# Editing a minibinder against an FtrD-like protein

The target was a membrane iron-sulfur FtrD-like domain-containing protein from Desulfobacterales, possibly just one domain of it.

Target sequence: MMAPRLTGPFMRALLVFAALLGSTCTQKAPEYPVVQEQDGRVAIRLSIIDDGGVHHFTYKHDDKNINFFIRTDVTGKLQAHFDACYSCFKYKLGYVREGPQVVCIACRIGYDLVDEVWDYIGACAPISLRSKVVGEALVIERKHLEAGQKYF

Starting binder sequence: QDYRDYLREARERLRGDPRLLRRLERYIRRARRAARRSPEAVARAYREAMRRLFEEFSDDRDYPLALRLAHNAMKALYREAKRQ

This is the structural model for those sequences.
């Protein structure tokens, strides 16, 4: 029977290693699938995102993870948002999908994906990111992504 | 849910942060007065409260809790104003 001696020193090493890894990553927003810019724009195929789901992506700029997500609104239109809001961007945590909502991880305020009251009472709502459907892709201009750099 | 539940929670959970609690209570009172006028007046009070909370308390340890409580209280008042 093999003794669990490997787990003892390994557990202590894992805790130290986790702390060191945490130190190297603690000042960046989480990383999602990375998208590349071409010719001043990012293009995401509709076949990936046009399913009613919430899809997060990362645009890397100046050692920052500029995160954004795409959702389908109540009219069936794709909407892009920075993974940040004006109130909580300093925490660099963004939003998580929880059932019918996206929820700010820092303050736990939730926004219903099919309810469009965000504009009236959603002061912590995800910041809008200009986008347009062009052919079979959702296109986001680099300049609009970079305009949100201060939230990351 | 009634805005008073969130005000009660604020008084319990922000007891150790009296400057933030007093400011949150003030914003909720302003929103209550706004609710007698219109839902739109509540929405304006809410946006102003969020702006001021960020400006004055965004580095405060209790800022995320205060944001959530303010949001929930204002949403309750907004819904109350719409029913009138």
């Amino acid at each position: 029977m093999m003794a669990p001696r490997l787990t003892g020193p390994f557990m202590r090493a894992l805790l130290v290693f986790a702390a060191l890894l945490g130190s190297t990553c603690t000042q960046k927003a989480p990383e999602y699938p990375v998208v590349q810019e071409q010719d001043g724009r990012v293009a995401i195929r509709l076949s990936i995102i046009d399913d009613g789901g919430v899809h997060h992506f990362t645009y890397k700029h100046d050692d920052k993870n500029i995160n954004f997500f795409i959702r389908t609104d109540v009219t069936g239109k794709l909407q892009a948002h920075f993974d940040a809001c004006y109130s909580c961007f300093k925490y660099k945590l963004g939003y998580v999908r929880e059932g019918p909502q996206v929820v700010c991880i820092a303050c736990r305020i939730g926004y219903d994906l099919v309810d469009e009251v965000w504009d009236y009472i959603g002061a912590c709502a995800p910041i809008s990111l200009r986008s347009k459907v062009v052919g079979e892709a959702l296109v986001i201009e680099r300049k609009h992504l970079e305009a949100g750099q201060k939230y990351f | 849910q009634d805005y008073r539940d969130y005000l009660r929670e604020a008084r319990e959970r922000l007891r150790g942060d009296p400057r933030l609690l007093r400011r949150l209570e003030r914003y909720i009172r302003r929103a209550r007065r706004a609710a007698r006028r219109s839902p739109e007046a509540v929405a304006r009070a809410y946006r102003e409260a969020m702006r001021r909370l960020f400006e004055e308390f965004s580095d405060d340890r209790d800022y995320p809790l205060a944001l959530r409580l303010a949001h929930n209280a204002m949403k309750a008042l907004y819904r109350e104003a719409k029913r009138q």

All structures and binding changes here came from computational prediction, not from experiment.

## Design 1: A43L

The starting binder was the first template, meaning the best design so far. Its A43, in helix 3, only grazed target Y120. Once A43L was made, the predicted interaction was badly undermined.

The leucine reached target W118, but binder Y46, F54 and Y63 each lost a contact. The extra bulk may have nudged the binder out of position.

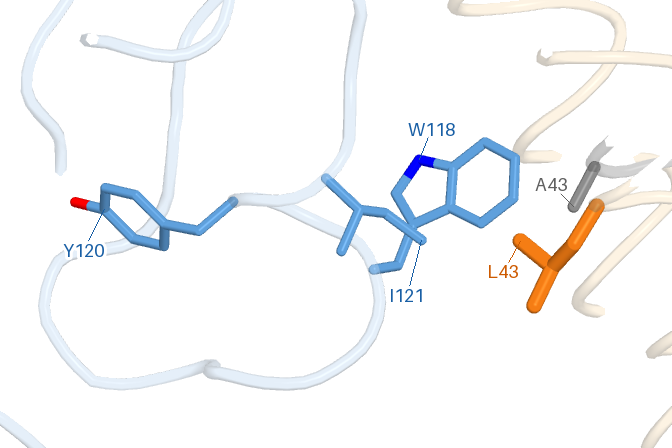
A43L near target W118, Y120 and I121, with the old side chain gray, the new one orange and target residues blue. The close-ups each come from a single predicted structure, whose polar contacts are dashed; the text follows the consensus of the predictions, so the two can differ.

## Design 2: M50F and Y78D

Binder M50 (helix 3) rested on target A123, and binder Y78 (helix 4) on target Y120 and I121. The pair was modeled together and appeared to enhance binding, so it became the template.

F50 covered target G122 and A123, while D78 made no lasting contact. Binder R47 took up packing on target I121 as binder Y46 and K75 let go. A flat ring plausibly suited such small target residues, though neither edit was tested alone.

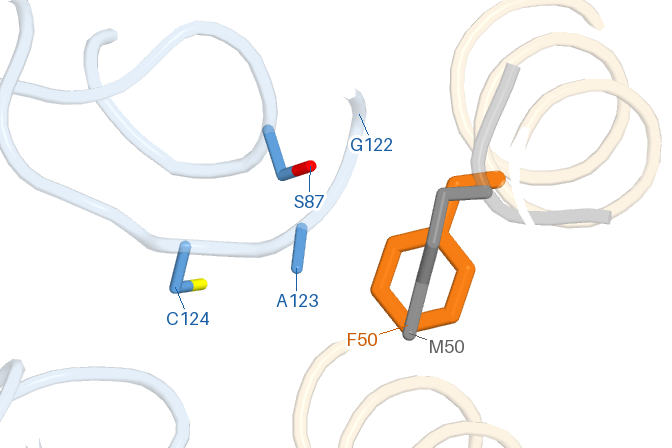
M50F beside target S87, G122, A123 and C124.

## Design 3: S58E and K75M

Binder S58, in the loop between helices 3 and 4, hydrogen-bonded to target K90, and binder K75 (helix 4) leaned on target Y120. According to the prediction, these edits made the binder much worse at holding the target.

E58 formed a salt bridge with target K90 and M75 stayed on target Y120, but binder R47 lost target I121 and binder F50 lost target G122. An exposed salt bridge competes with water and may have offered little in return.

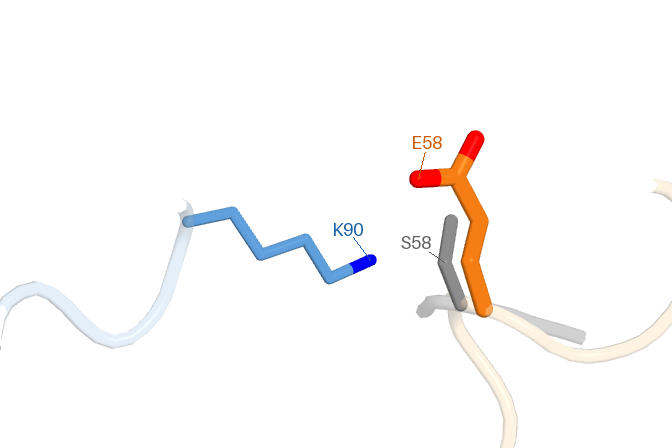
S58E beside target K90.

## Design 4: E40R, A76P and D78Y

Binder E40 (helix 3), A76 and D78 (both helix 4) had no steady hold on the target. With these edits, predicted binding went up, and all three entered the template.

The restored Y78 packed on target I121, as did binder Y46, while binder R47 left it and binder F50 left target G122. R40 and P76 made no steady contact. Covering the hydrophobic isoleucine was the most visible explanation, but indirect effects of the other edits could not be excluded.

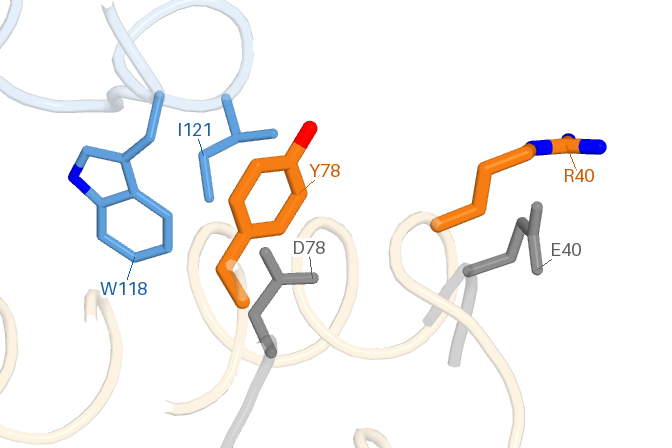
D78Y and E40R, with target W118 and I121.

## Design 5: P64N and K75Y

Binder P64, early in helix 4, sat against target Y91 and C107, while binder K75 now had no steady partner. Once both edits were made, the predicted interaction was severely weakened.

The binder could not be placed with confidence, so new contacts were unknown. Polar asparagine may have suited that aromatic and sulfur surface poorly, though the tyrosine could also have contributed.

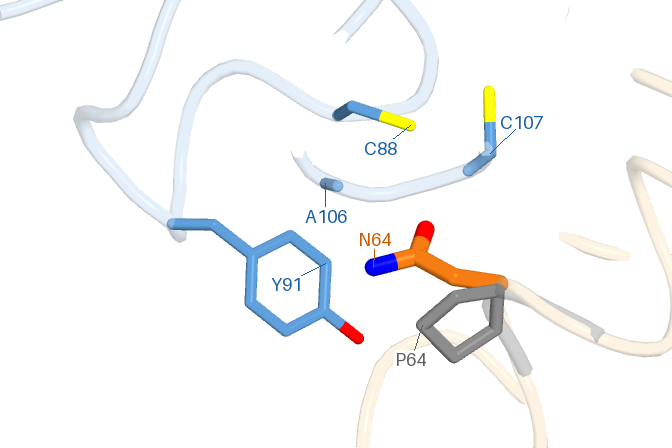
P64N laid onto the template's pose, near target C88, Y91, A106 and C107.

## Design 6: F50L and F54D

In helix 3, binder F50 contacted target I109 and A123, and binder F54 contacted target S87 and F89. Modeled together, the edits appeared to impair binding heavily.

No reliable pose emerged. Both rings were gone, and a charged aspartate facing target F89 would probably have been costly to bury.

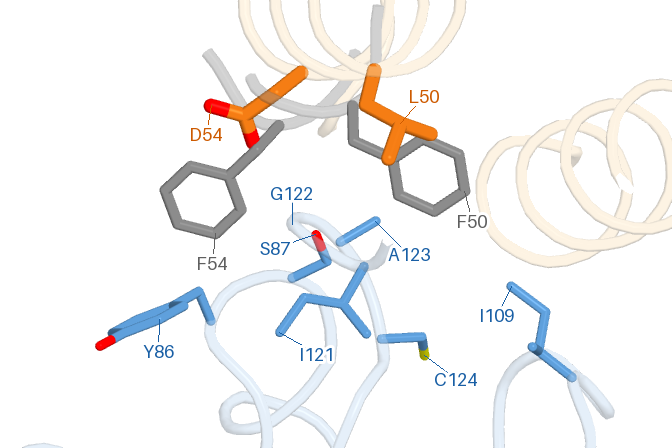
F50L and F54D, with target Y86, S87, I109 and I121 through C124.

## Design 7: P64L

Binder P64 still lay on target Y91 and C107. According to the prediction, P64L left the binder about as good at holding the target, and the template was kept.

Leucine retained those contacts and added target A106. The site apparently accepted another nonpolar side chain without rewarding the extra reach.

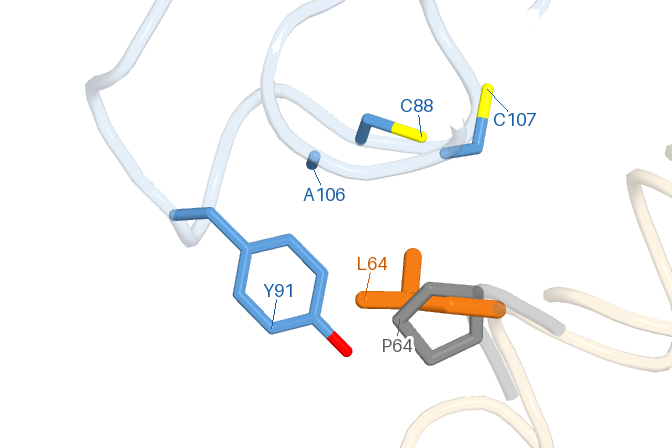
P64L against target C88, Y91, A106 and C107.

## Design 8: D59L and P64E

Binder D59, in the loop, formed a salt bridge with target K90, and binder P64 touched target Y91 and C107. For this pair, predicted binding dropped steeply.

The pose was too uncertain to interpret. Removing the salt bridge, putting a charge on a nonpolar patch, or both could have been responsible.

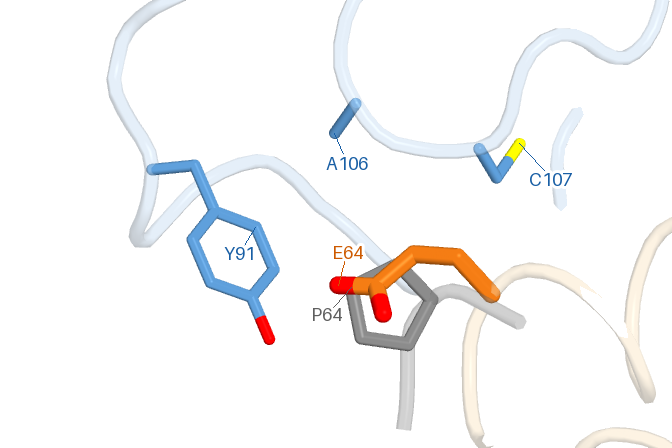
P64E near target Y91, A106 and C107.

## Design 9: P64L, M74I and P76A

Of these helix 4 binder residues, only P64 had steady contacts, with target Y91 and C107. Once the edits were made, the modeled interaction was weakened.

L64 again added target A106, while I74 and A76 stayed off the target. Binder Y63, R68 and Y78 lost packing on target S87, R108 and I121, respectively. Since P64L alone had been neutral, the other edits probably shifted the helix.

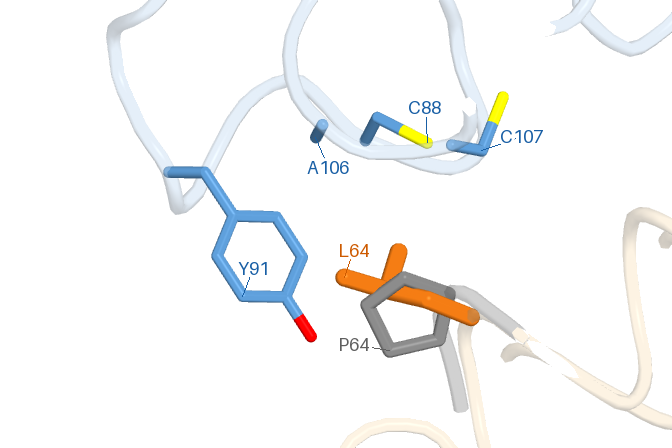
P64L with target C88, Y91, A106 and C107.

## Design 10: K75M

Binder K75 had no steady target contact in this template. K75M was modeled alone and appeared to enhance binding, giving a new template.

M75 packed on target I121, where a flexible, uncharged side chain likely fitted better than lysine. In design 3 the same edit had met target Y120 instead, so that setback probably reflected S58E or the different template.

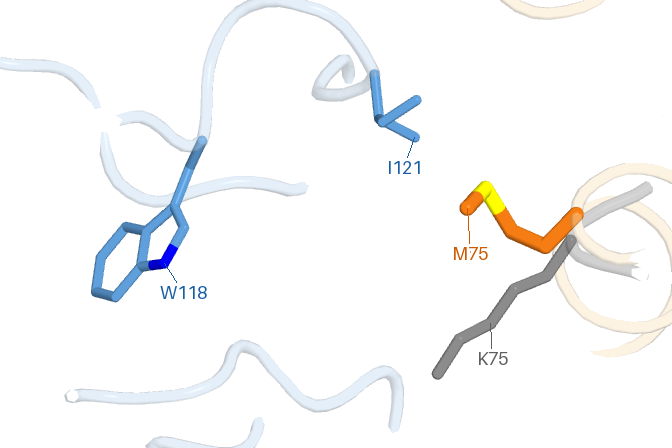
K75M near target W118 and I121.

## Design 11: L14F, F50M and S58R

Binder L14 (helix 1) had no steady contact, and binder F50 touched target I109 and A123. Binder S58 packed on target K90 and made a backbone hydrogen bond with it. According to the prediction, the edits made the binder worse at holding the target.

M50 kept only target A123, R58 kept only the backbone bond, and F14 stayed off the target. Binder F54 also lost target S87. Thinner packing was a likely cause, perhaps with repulsion between R58 and target K90.

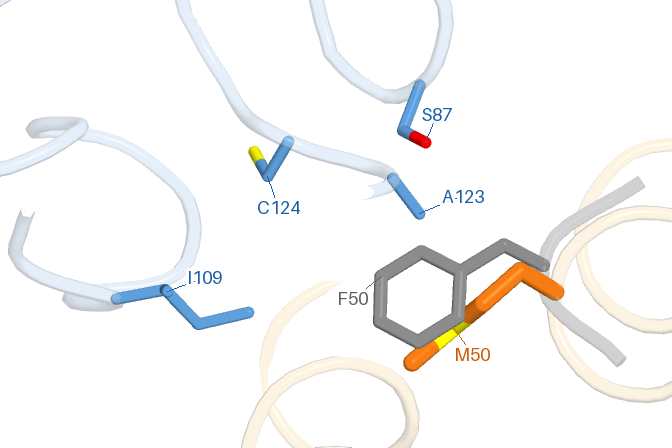
F50M beside target S87, I109, A123 and C124.

## Design 12: R47Q

Binder R47 (helix 3) hydrogen-bonded to the backbone of target Y120. With R47Q, predicted binding stayed roughly put, and so did the template.

Glutamine merely brushed target D119, Y120 and I121, suggesting that the hydrogen bond had been worth little.

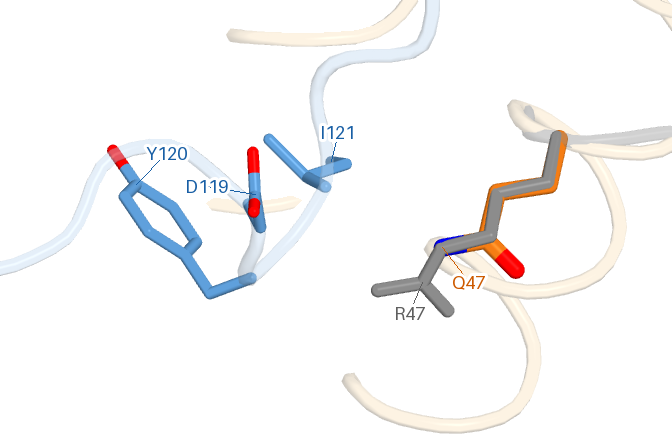
R47Q near target D119, Y120 and I121.

## Design 13: R23L and F50E

Binder R23 (helix 2) made no steady contact, whereas binder F50 lay on target I109 and A123. Once these edits were made, the predicted interaction was undermined.

E50 touched target G122 and A123 and hydrogen-bonded to the latter's backbone, but lost target I109. Binder L67 replaced binder F54 on target S87, and L23 stayed clear. The new bond apparently did not repay the lost hydrophobic cover.

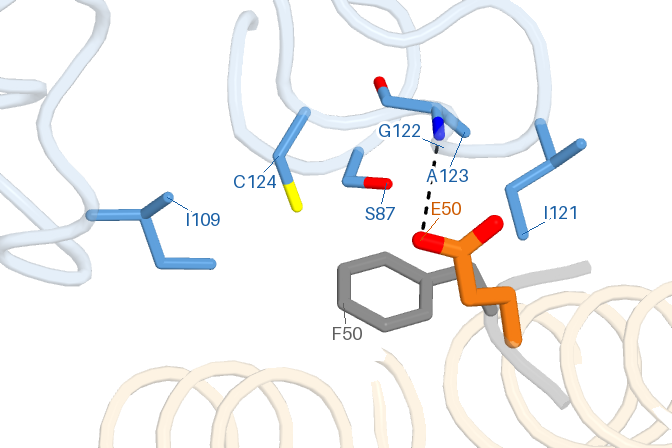
F50E with target S87, I109 and I121 through C124.

## Design 14: F54Y and H71F

Binder F54 touched target S87 and F89, and binder H71 (helix 4) touched target I109. The modeled pair appeared to impair binding greatly.

Y54 kept only target F89, while F71 added target Y120. Binder Y46, M75 and Y78 all left target I121, with Y46 moving to target A123 and M75 to target Y120. Binder K82 gained a salt bridge with target D119. The larger rings may have shifted the binder off the isoleucine.

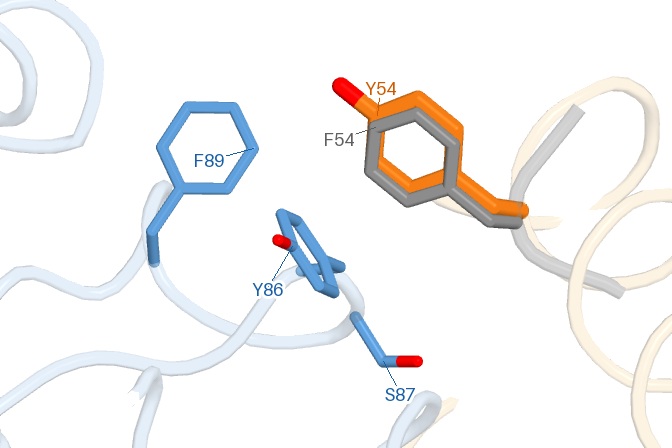
F54Y beside target Y86, S87 and F89.

## Design 15: D5R, F50M and L67R

Binder D5 (helix 1) had no steady contact, binder F50 covered target I109 and A123, and binder L67 (helix 4) rested on target C107. According to the prediction, this set made the binder far worse at holding the target.

There was no trustworthy pose. F50M had been part of a milder loss in design 11, so a charged arginine in the middle of the interface was the leading suspect.

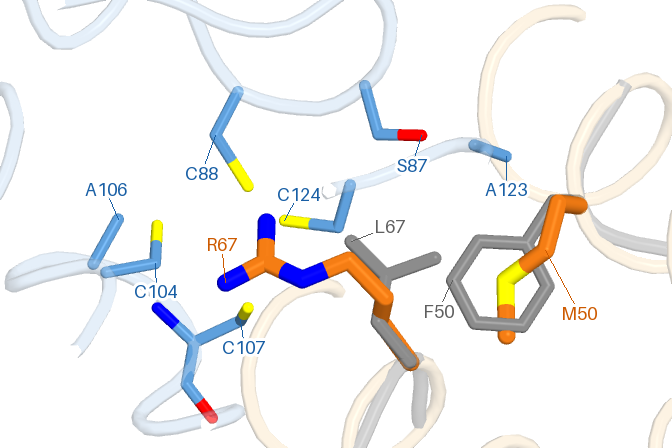
L67R and F50M laid onto the template's pose, near target S87, C88, C104, A106, C107, A123 and C124.

## Design 16: P64R and M75R

Binder P64 contacted target Y91 and C107, and binder M75 contacted target I121. With both turned to arginine, predicted binding fell sharply.

R64 kept target Y91 but traded C107 for A106, and R75 still touched target I121. Contacts changed little, so the cost may have come from placing charges against nonpolar surfaces.

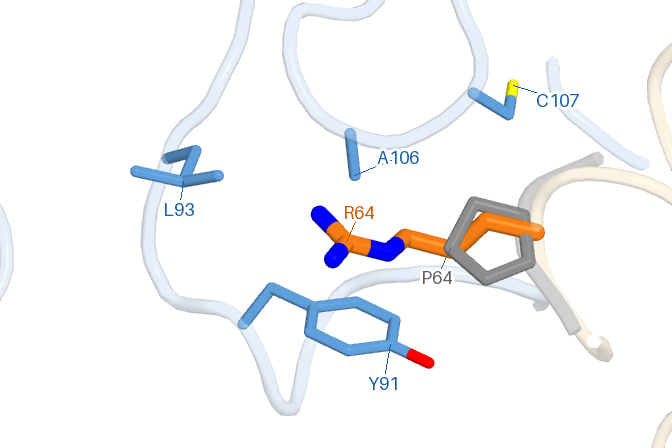
P64R near target Y91, L93, A106 and C107.

## Design 17: H71Q

Binder H71 lay against target I109. Once H71Q was made, the predicted interaction was greatly weakened.

This single edit left no dependable pose. Histidine's compact ring may have fitted in a way that flexible glutamine could not, and design 14 hinted that a bigger ring was no substitute.

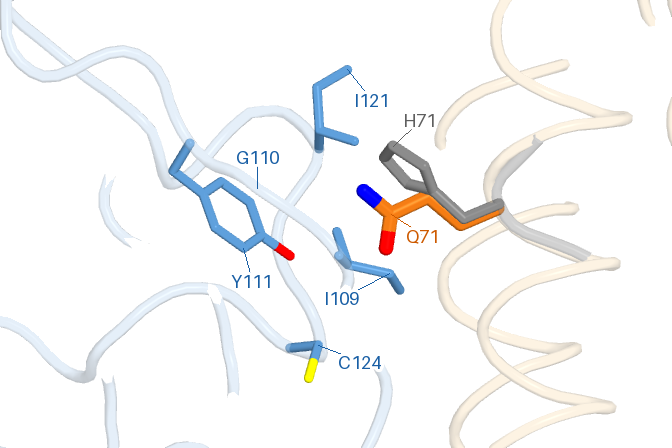
H71Q laid onto the template's pose, near target I109, G110, Y111, I121 and C124.

## Design 18: F50W, L67F and M75L

Binder F50 touched target I109 and A123, binder L67 touched target C107, and binder M75 touched target I121. Modeled together, the edits appeared to impair binding severely.

W50 met target Y86, S87 and A123, F67 met target S87, I109, A123 and C124, and L75 met target Y120 and I121. Binder Y46 and Y63 gained hydrogen bonds, though Y63 lost packing on target S87. These richer contacts did not explain the loss, but crowding was possible.

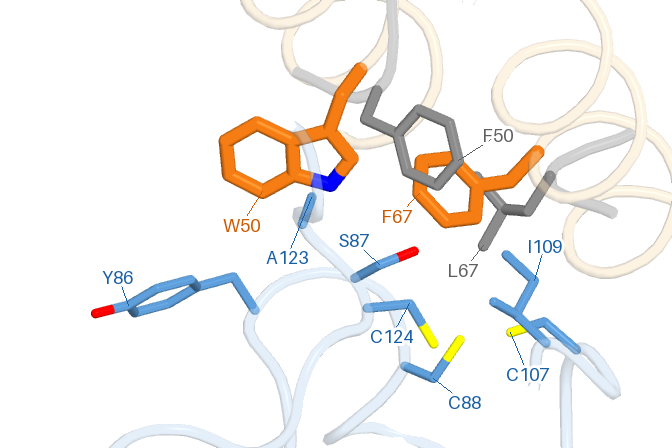
L67F and F50W, with target Y86, S87, C88, C107, I109, A123 and C124.

## What this target wants

The best binder was design 10, carrying E40R, M50F, K75M and A76P. It had a confidently modeled interface and was predicted to bind far better than the start.

Final sequence: QDYRDYLREARERLRGDPRLLRRLERYIRRARRAARRSPRAVARAYREAFRRLFEEFSDDRDYPLALRLAHNAMMPLYREAKRQ

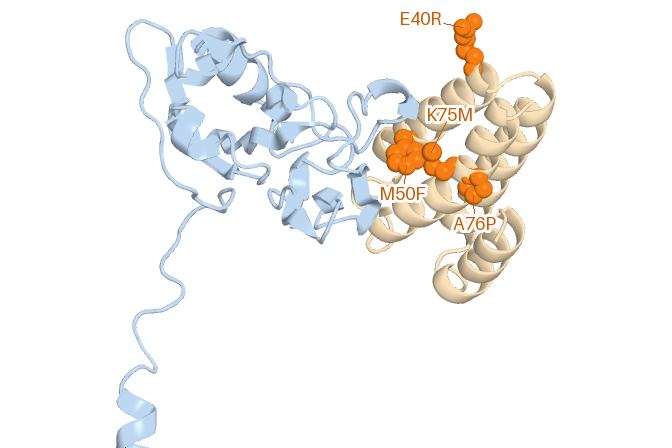
The final complex, with the target pale blue, the binder pale orange and side chains that differ from the start as orange spheres.

The predictions favored closely fitted, mostly nonpolar packing from helices 3 and 4. That meant binder F50 on target I109 and A123, binder F54 on target S87 and F89, and binder Y46, M75 and Y78 around target I121. Binder H71 on target I109 was sensitive even to a lone edit. Binder position 64 accepted proline or leucine against target Y91 and C107, with binder L67 alongside.

At the edge, the favored designs kept binder S58 and D59 on target K90 and binder Y63 on target S87 and Y91, while binder R47 was replaceable by glutamine.

The predictions disfavored leucine at binder position 43, charges at 50, 54, 64, 67 or 75, and larger rings in the center, although most of that evidence came from combined edits. Extra contacts alone were a poor guide to predicted binding.